# Side-chain changes in a minibinder against a BglG family antiterminator

Target sequence: MTLLKEKAVKLDVELDNAVEAIRLSGELLVETGCATEEYTQAMIDGYKRVGPYIVIAPGIAIPHSRPDNGTLQSGFSLIRLKQPIPFGHEKNDPVKLVCAISGVGDNGHIEMLQKIAMVLGDKDKFNKIMHAKDYDELSKIITI

Starting binder sequence: LKKKTKEEIEELVVEQATQMMKAYIPDNFEQASPEEKKKRKKQYEEIKKNLRTFLNRIYNGEN

Co-folded model of the target and the binder:
């Protein structure tokens, strides 16, 4: 069973700002049963409170919050942005790929971060993700 | 992307991991048991390890 379901993937999405990107990324986790609406709001609140800590590499944001803020099952969402969006990160802006994570248990987020980082850190796979035409192609690249 | 030295990678790892650990600390967290402190330290070290691998791949390639 894949941790990235088709309903959790949106390609070539047009969004106005970082908060809307984070909101959609969390809503996709809700729609797939991975997290609650409270988790989505917690991710938005954390971004506003702490800043763009979720932008971990050039062009890549990994929205997340504490598991006790409403994670239900392990899973991912993935948004490829049609137009890159500034999240306010001095070095890594603008963002073009947004992958929210939900992990259960105290170490769940670390495990999920490791899984997605292995894929996104692979330049060949990252390039294929950025050019995938649909979920069918994407799911062959992301086999976690 | 311009390649980065080991020192530059470590600086990014520490900065990023420190920010991510803020997401694991409750707002009203005043004291932690020795067990909780040990757990948080282990989490921090594992986050740094994962980020170090990830950022090296991003900036310097898979080696």
């Amino acid at each position: 069973m894949t941790l990235l379901k088709e309903k959790a993937v949106k390609l070539d999405v047009e969004l106005d700002n970082a908060v809307e990107a984070i909101r959609l990324s969390g809503e996709l986790l809700v729609e797939t049963g991975c997290a609650t609406e409270e988790y989505t709001q917690a991710m938005i609140d954390g971004y506003k409170r702490v800043g763009p800590y979720i932008v971990i590499a050039p062009g890549i944001a990994i929205p997340h919050s504490r598991p006790d803020n409403g994670t239900l099952q392990s899973g991912f969402s993935l948004i490829r942005l049609k137009q890159p969006i500034p999240f306010g990160h001095e070095k890594n802006d603008p963002v073009k790929l947004v992958c929210a994570i939900s992990g259960v248990g105290d170490n769940g987020h670390i495990e999920m971060l490791q899984k997605i980082a292995m894929v996104l850190g692979d330049k060949d796979k990252f390039n294929k993700i950025m050019h995938a035409k649909d979920y069918d192609e994407l799911s062959k690249i992301i086999t976690i | 992307l311009k390649k980065k030295t080991k020192e530059e990678i470590e600086e990014l790892v520490v900065e990023q991991a420190t920010q991510m650990m803020k997401a694991y600390i409750p707002d009203n967290f005043e004291q932690a048991s020795p067990e909780e402190k040990k757990k948080r330290k282990k989490q921090y070290e594992e986050i740094k390890k994962n980020l170090r691998t990830f950022l090296n791949r991003i900036y310097n390639g898979e080696n």

The target is a BglG family transcriptional antiterminator from Bacillales, or possibly one domain of it. The 63-residue binder meets it with two helices. Helix 1 runs past target Val50, Tyr53 and His109. Helix 2 follows the target from Asp106 to Gly121 and places binder Phe54 against a nonpolar patch formed by target Ile56, Ala57, Ala117, Leu120 and Gly121.

Every structure and binding effect described here is computed rather than measured.

## Round 1: Ala23Trp/Tyr24Gln/Ile58Tyr

Benchmarked against the starting design, this variant ranks lower for predicted binding. Originally, binder Ala23 rests on target Tyr53, Tyr24 on target His109, and Ile58 on target Ala57 and Gly121. The larger side chains may crowd the interface, but the variant has no reliable modelled placement to show this. The starting design stays.

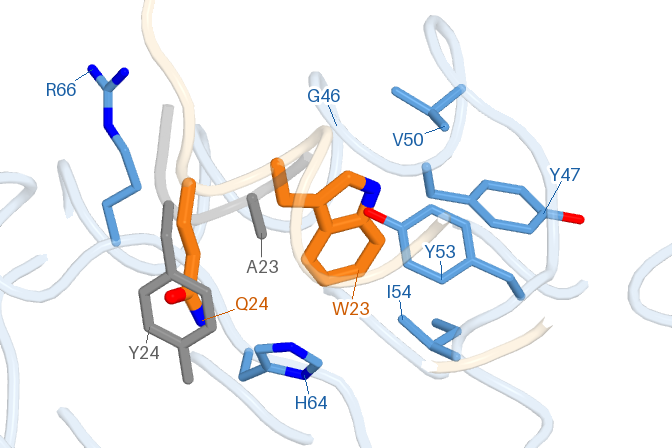
Ala23Trp and Tyr24Gln near target Val50, Tyr53, His64 and Arg66, with old side chains gray, new ones orange and target residues blue. Dashes in these pictures mark polar contacts in a single prediction; the text goes by what most predictions agree on, which may be fewer bonds.

## Round 2: Ala23Met/Phe54Trp

Modelling suggests that, with Ala23Met/Phe54Trp, the binder loses affinity. Both changes enlarge side chains that already touch the target, at Tyr53 and the nonpolar patch respectively. Space may be limiting, although the new contacts are uncertain. Neither change is kept.

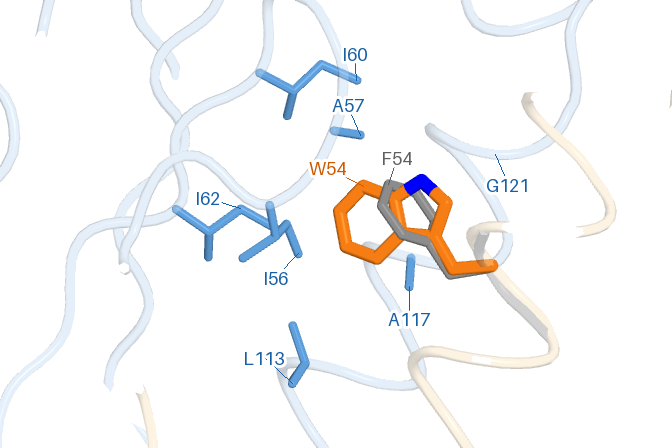
Phe54Trp among target Ile56, Ala57, Leu113 and Ala117.

## Round 3: Ala23Leu/Arg57Tyr

After Ala23Leu/Arg57Tyr, the binder is predicted to hold the target far more loosely than the starting design does. Binder Arg57 donates a hydrogen bond to the backbone of target Met118, which a rigid tyrosine may not reproduce, and leucine adds bulk beside target Tyr53. With no dependable pose, either could be responsible. Both are dropped.

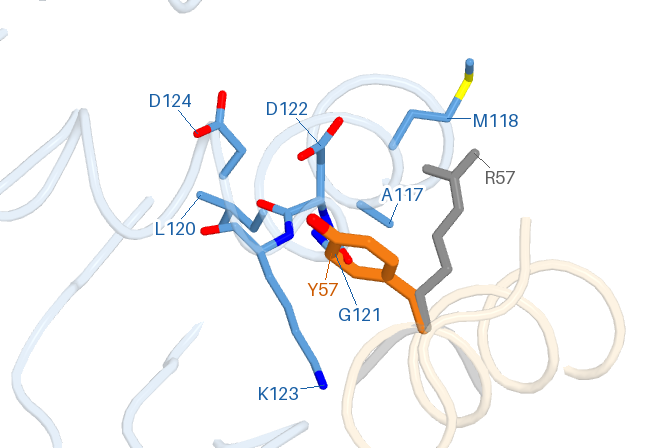
Arg57Tyr, laid onto the earlier design's pose, near target Met118, Gly121 and Asp122.

## Round 4: Gln16Ser/Gln19Glu/Glu62Ile

This variant ranks below the starting design for predicted binding and is set aside. Binder Gln16 hydrogen-bonds to the backbone of target Tyr53, Gln19 lies against that tyrosine, and Glu62 sits near the like-charged target Asp122. The new geometry is unresolved, but serine may be too short to keep the bond, outweighing any relief of repulsion.

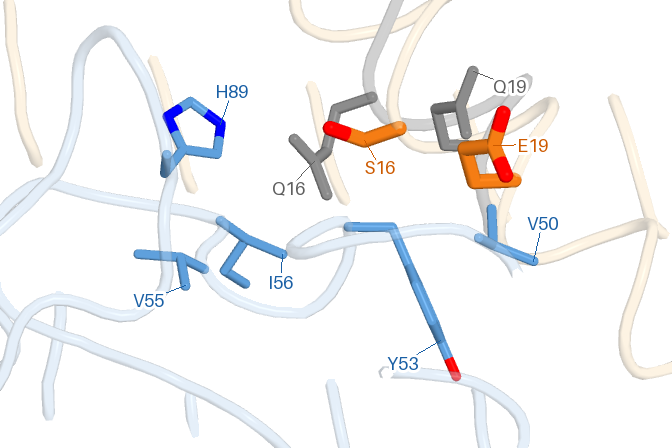
Gln16Ser and Gln19Glu beside target Tyr53, Ile56 and His89.

## Round 5: Tyr24Glu/Lys39Glu/Phe54Asp

Modelling suggests a large loss of affinity with these acidic changes, and yields no trustworthy arrangement. Binder Tyr24 gives up the ring that touches target His109, Lys39 reverses the charge that pairs with target Asp106, and Phe54 becomes a carboxylate aimed at the nonpolar patch. Each is plausibly costly, and none is carried forward.

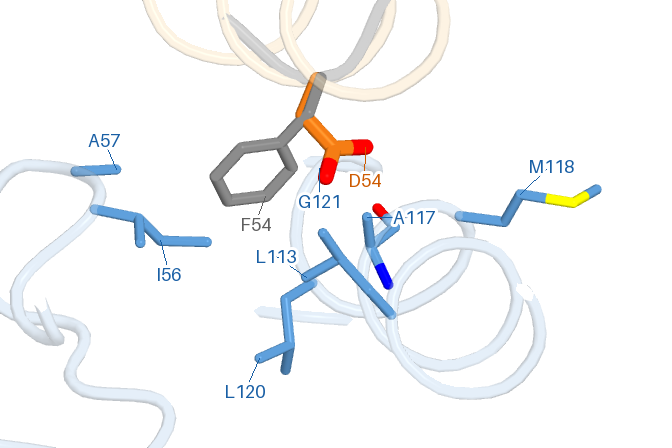
Phe54Asp, laid onto the earlier design's pose, with target Ile56, Ala57, Ala117 and Leu120.

## Round 6: Ala23Gln/Phe54Ala

After Ala23Gln/Phe54Ala, the binder's expected hold is far looser than the starting design's. Alanine probably leaves the nonpolar patch uncovered, while glutamine needs more room beside target Tyr53. The variant cannot be placed with confidence, so both explanations are inferences. The starting design remains the best so far.

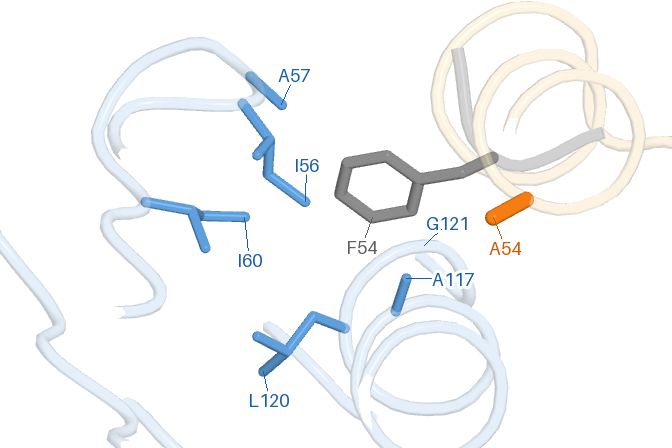
Phe54Ala facing target Ile56, Ala57, Ala117 and Leu120.

## Round 7: Asn50Val

Benchmarked against the best design so far, Asn50Val ranks far higher for predicted binding. Binder Asn50 touches target Gln114. Valine keeps that contact and also reaches target Leu113, while binder Leu55 settles against target Ala57. A small nonpolar side chain likely suits the neighbouring leucine better than an amide, which must shed water to be buried. Asn50Val is carried forward.

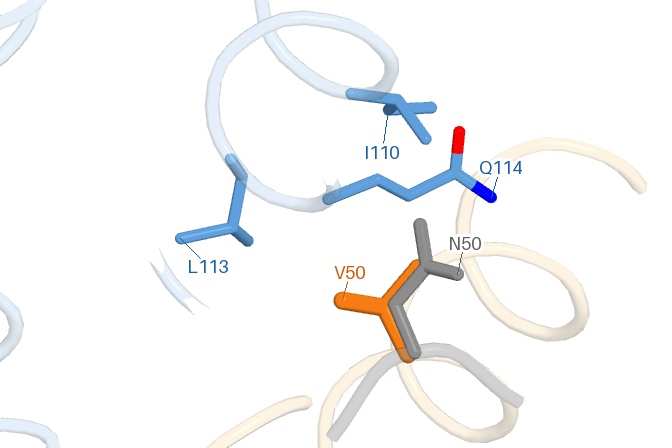
Asn50Val beside target Ile110, Leu113 and Gln114.

## Round 8: Gln16Arg

Modelling suggests that Gln16Arg costs the binder affinity. In the best design so far, Gln16 hydrogen-bonds to target His89 and the Tyr53 backbone. Arginine bonds to the backbone of target Ile56 instead. Losses elsewhere include the binder Glu15 salt bridge to target Lys91 and the binder Tyr24 hydrogen bond to target His64, so the longer side chain may unsettle helix 1. Gln16 stays.

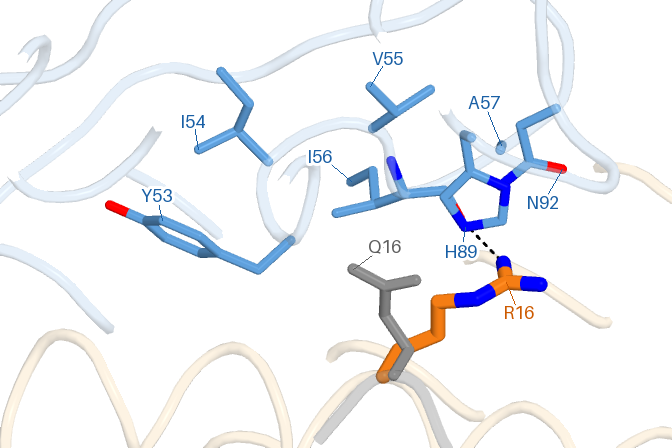
Gln16Arg near target Tyr53, Ile56 and His89.

## Round 9: Glu15Trp/Arg57Val/Ile58Asp

After these changes, the binder is predicted to hold on far more loosely than the best design so far. Binder Trp15 touches target His89 but forfeits the Lys91 salt bridge. Binder Val57 lies against target Gly121 and Lys123, without arginine's bonds to Met118 and Asp122. Binder Asp58 finds no lasting partner where isoleucine covers target Ala57 and Gly121. These losses cannot be separated, and the set is dropped.

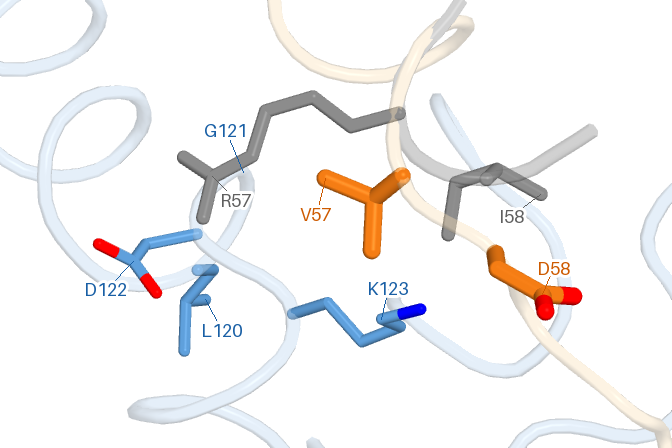
Arg57Val and Ile58Asp near target Gly121, Asp122 and Lys123, with the old binder laid onto the new pose.

## Round 10: Pro26Asp/Arg57Met

This variant ranks above the best design so far for predicted binding. Binder Pro26 has no consistent target contact, whereas aspartate forms a salt bridge with target Arg66. Binder Tyr24 now leans on that arginine, although the like-charged binder Arg40 also comes close. Binder Met57 loses arginine's polar bonds, but its long, flexible chain still covers target Met118, Gly121 and Asp122. Either change could supply the gain, and both are kept.

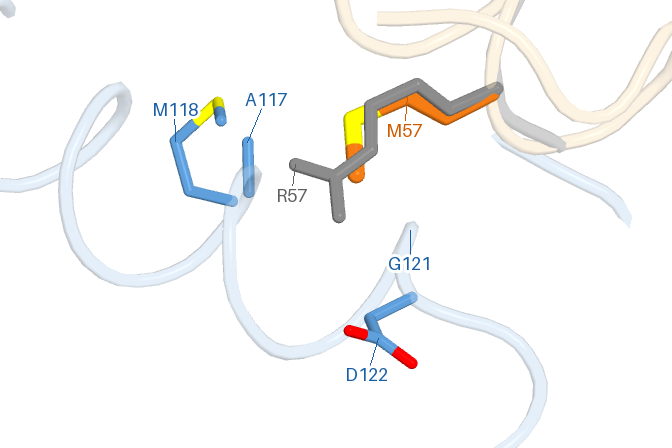
Arg57Met alongside target Met118, Gly121 and Asp122.

## Round 11: Gln43Glu

Modelling suggests that, with Gln43Glu, the binder roughly retains its affinity. Glutamine hydrogen-bonds to target Asn107 and the Asp106 backbone, and touches Ile110. Glutamate instead pairs with target Arg66 and hydrogen-bonds to His109, while binder Asp26 loses its own bridge to Arg66. This looks like an even exchange, and Gln43 stays.

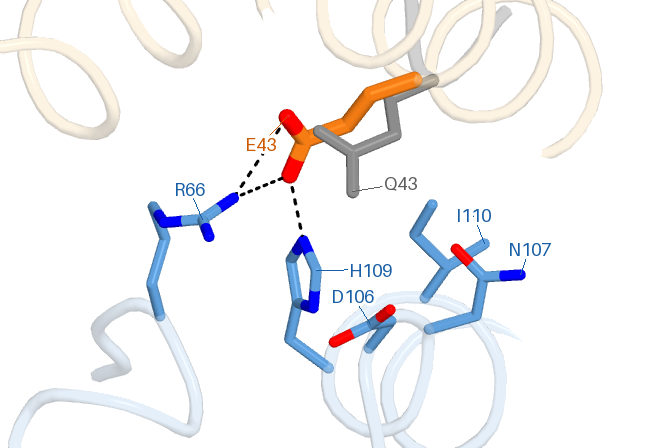
Gln43Glu among target Arg66, Asp106, Asn107 and His109.

## Round 12: Leu51Gln/Phe54Asp

After Leu51Gln/Phe54Asp, the computed hold is far looser than that of the best design so far. Binder Leu51 only grazes target Ile56, while Phe54 spans the nonpolar patch. No reliable pose emerges, but an amide and a charge probably match this surface poorly. Both changes are discarded.

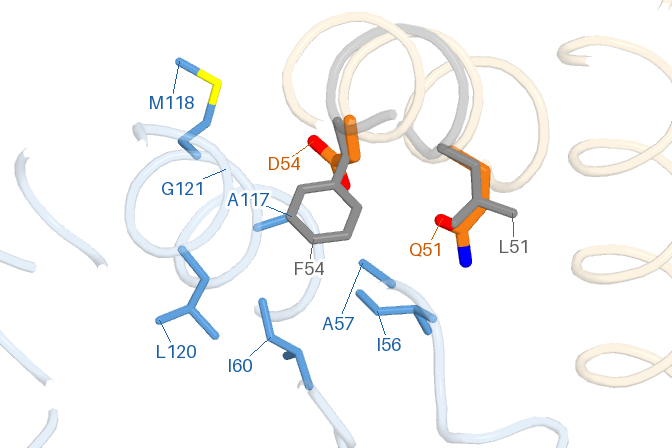
Phe54Asp and Leu51Gln near target Ile56, Ala57, Ala117 and Leu120.

## Round 13: Lys22Arg/Arg40Asn

Against the best design so far, this variant ranks about equally for predicted binding. Like lysine, binder Arg22 touches target Val50 and bonds through its backbone to target Arg49. Binder Asn40 removes a positive charge near target Arg66, and binder Asp26 gains a salt bridge to target Arg49. The contacts do not explain why no benefit follows. Neither change is kept.

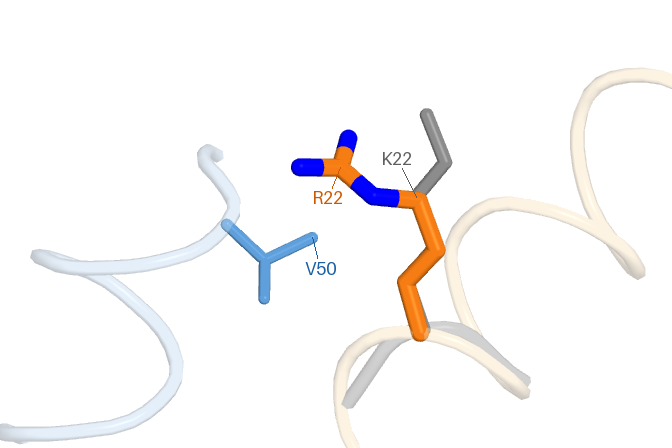
Lys22Arg beside target Val50.

## Round 14: Phe54Trp

Modelling suggests that Phe54Trp alone lowers affinity. Tryptophan newly reaches target Ile60, Ile62 and Leu113 but leaves Gly121. Meanwhile binder Leu1, Met57 and Ile58 lose contact with target Pro58, Asp122 and Ala57, respectively. The larger ring seems to fit at its neighbours' expense. Phe54 stays.

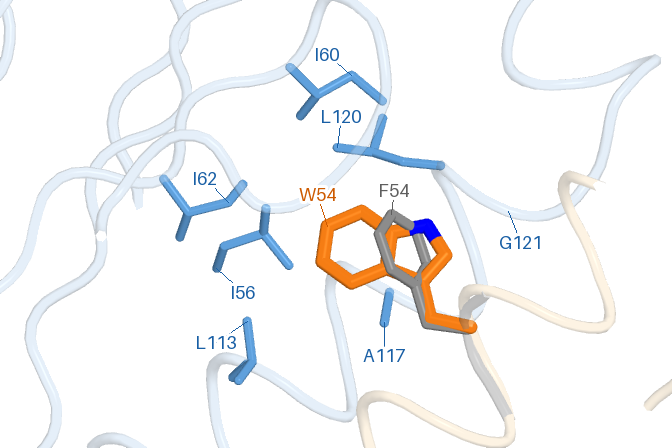
Phe54Trp with target Ile56, Ile60, Ile62 and Leu113.

## Round 15: Gln19Trp/Ile25Tyr/Asp26Pro

After these changes, the binder is predicted to hold on more tightly than the best design so far. Binder Gln19 only brushes target Val50 and Tyr53. Tryptophan spreads across target Val50, Gly51, Pro52, Tyr53 and His89, and hydrogen-bonds to that valine's backbone. Binder Tyr25 rests against target Arg66, which isoleucine hardly reaches. The restored binder Pro26 trades the Arg66 salt bridge for contact with target Arg49, and binder Glu15 loses its bridge to target Lys91. Broader aromatic packing plausibly outweighs the lost ion pairs, though no change is isolated. All are carried forward.

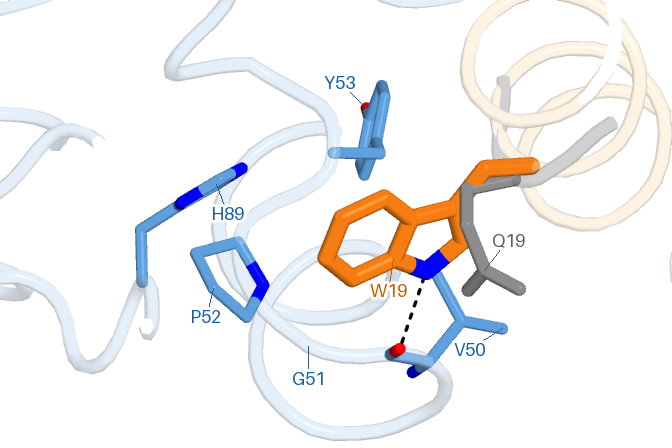
Gln19Trp against target Val50, Gly51, Pro52, Tyr53 and His89.

## Round 16: Gln43Asn/Phe54Leu/Tyr59Leu

Benchmarked against the best design so far, this variant ranks lower for predicted binding. The shorter binder Asn43 still touches target Ile110 but loses the hydrogen bonds to Asp106 and Asn107. Binder Leu54 covers only target Ile56 and Ala117, while Leu59 preserves tyrosine's contact with target Pro58. Reduced reach at positions 43 and 54 is a likely cost. The changes are dropped.

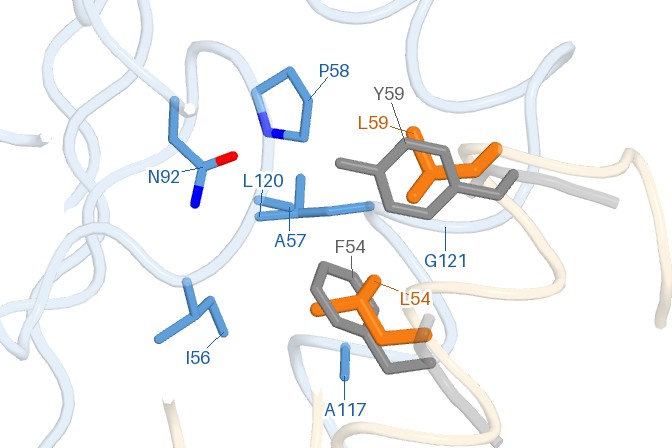
Phe54Leu and Tyr59Leu near target Ile56, Pro58 and Ala117.

## The resulting design

The best design overall comes from round 15: LKKKTKEEIEELVVEQATWMMKAYYPDNFEQASPEEKKKRKKQYEEIKKVLRTFLNMIYNGEN

It carries Gln19Trp/Ile25Tyr/Asn50Val/Arg57Met, ranks far above the start for predicted binding, and has a confidently modelled interface.

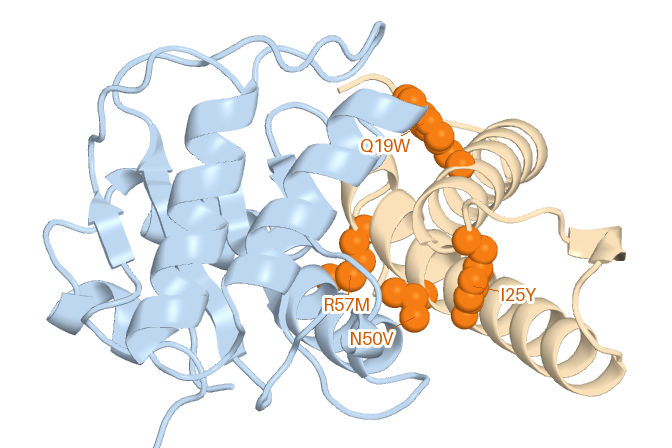
The final complex, with the target pale blue, the binder pale orange and side chains that differ from the start as orange spheres.

## What this target wants from a binder

On helix 2, the predictions favor nonpolar side chains of fitting size. Single changes support valine over asparagine at binder position 50, beside target Leu113, and phenylalanine over tryptophan at 54, on the nonpolar patch. They also favor glutamine over arginine at binder position 16, bonding to the target Tyr53 backbone, while position 43 accepts glutamine or glutamate.

Evidence from combined changes favors binder Trp19 across the target's Val50 to Tyr53 stretch, Tyr25 against target Arg66, and Met57 along target Met118 to Asp122.

The predictions argue against shrinking, enlarging or charging binder Phe54. Variants that enlarge binder Ala23 or replace Ile58 also fare worse, though always alongside other changes. Extra contacts or salt bridges do not ensure better predicted binding, particularly when they displace existing ones.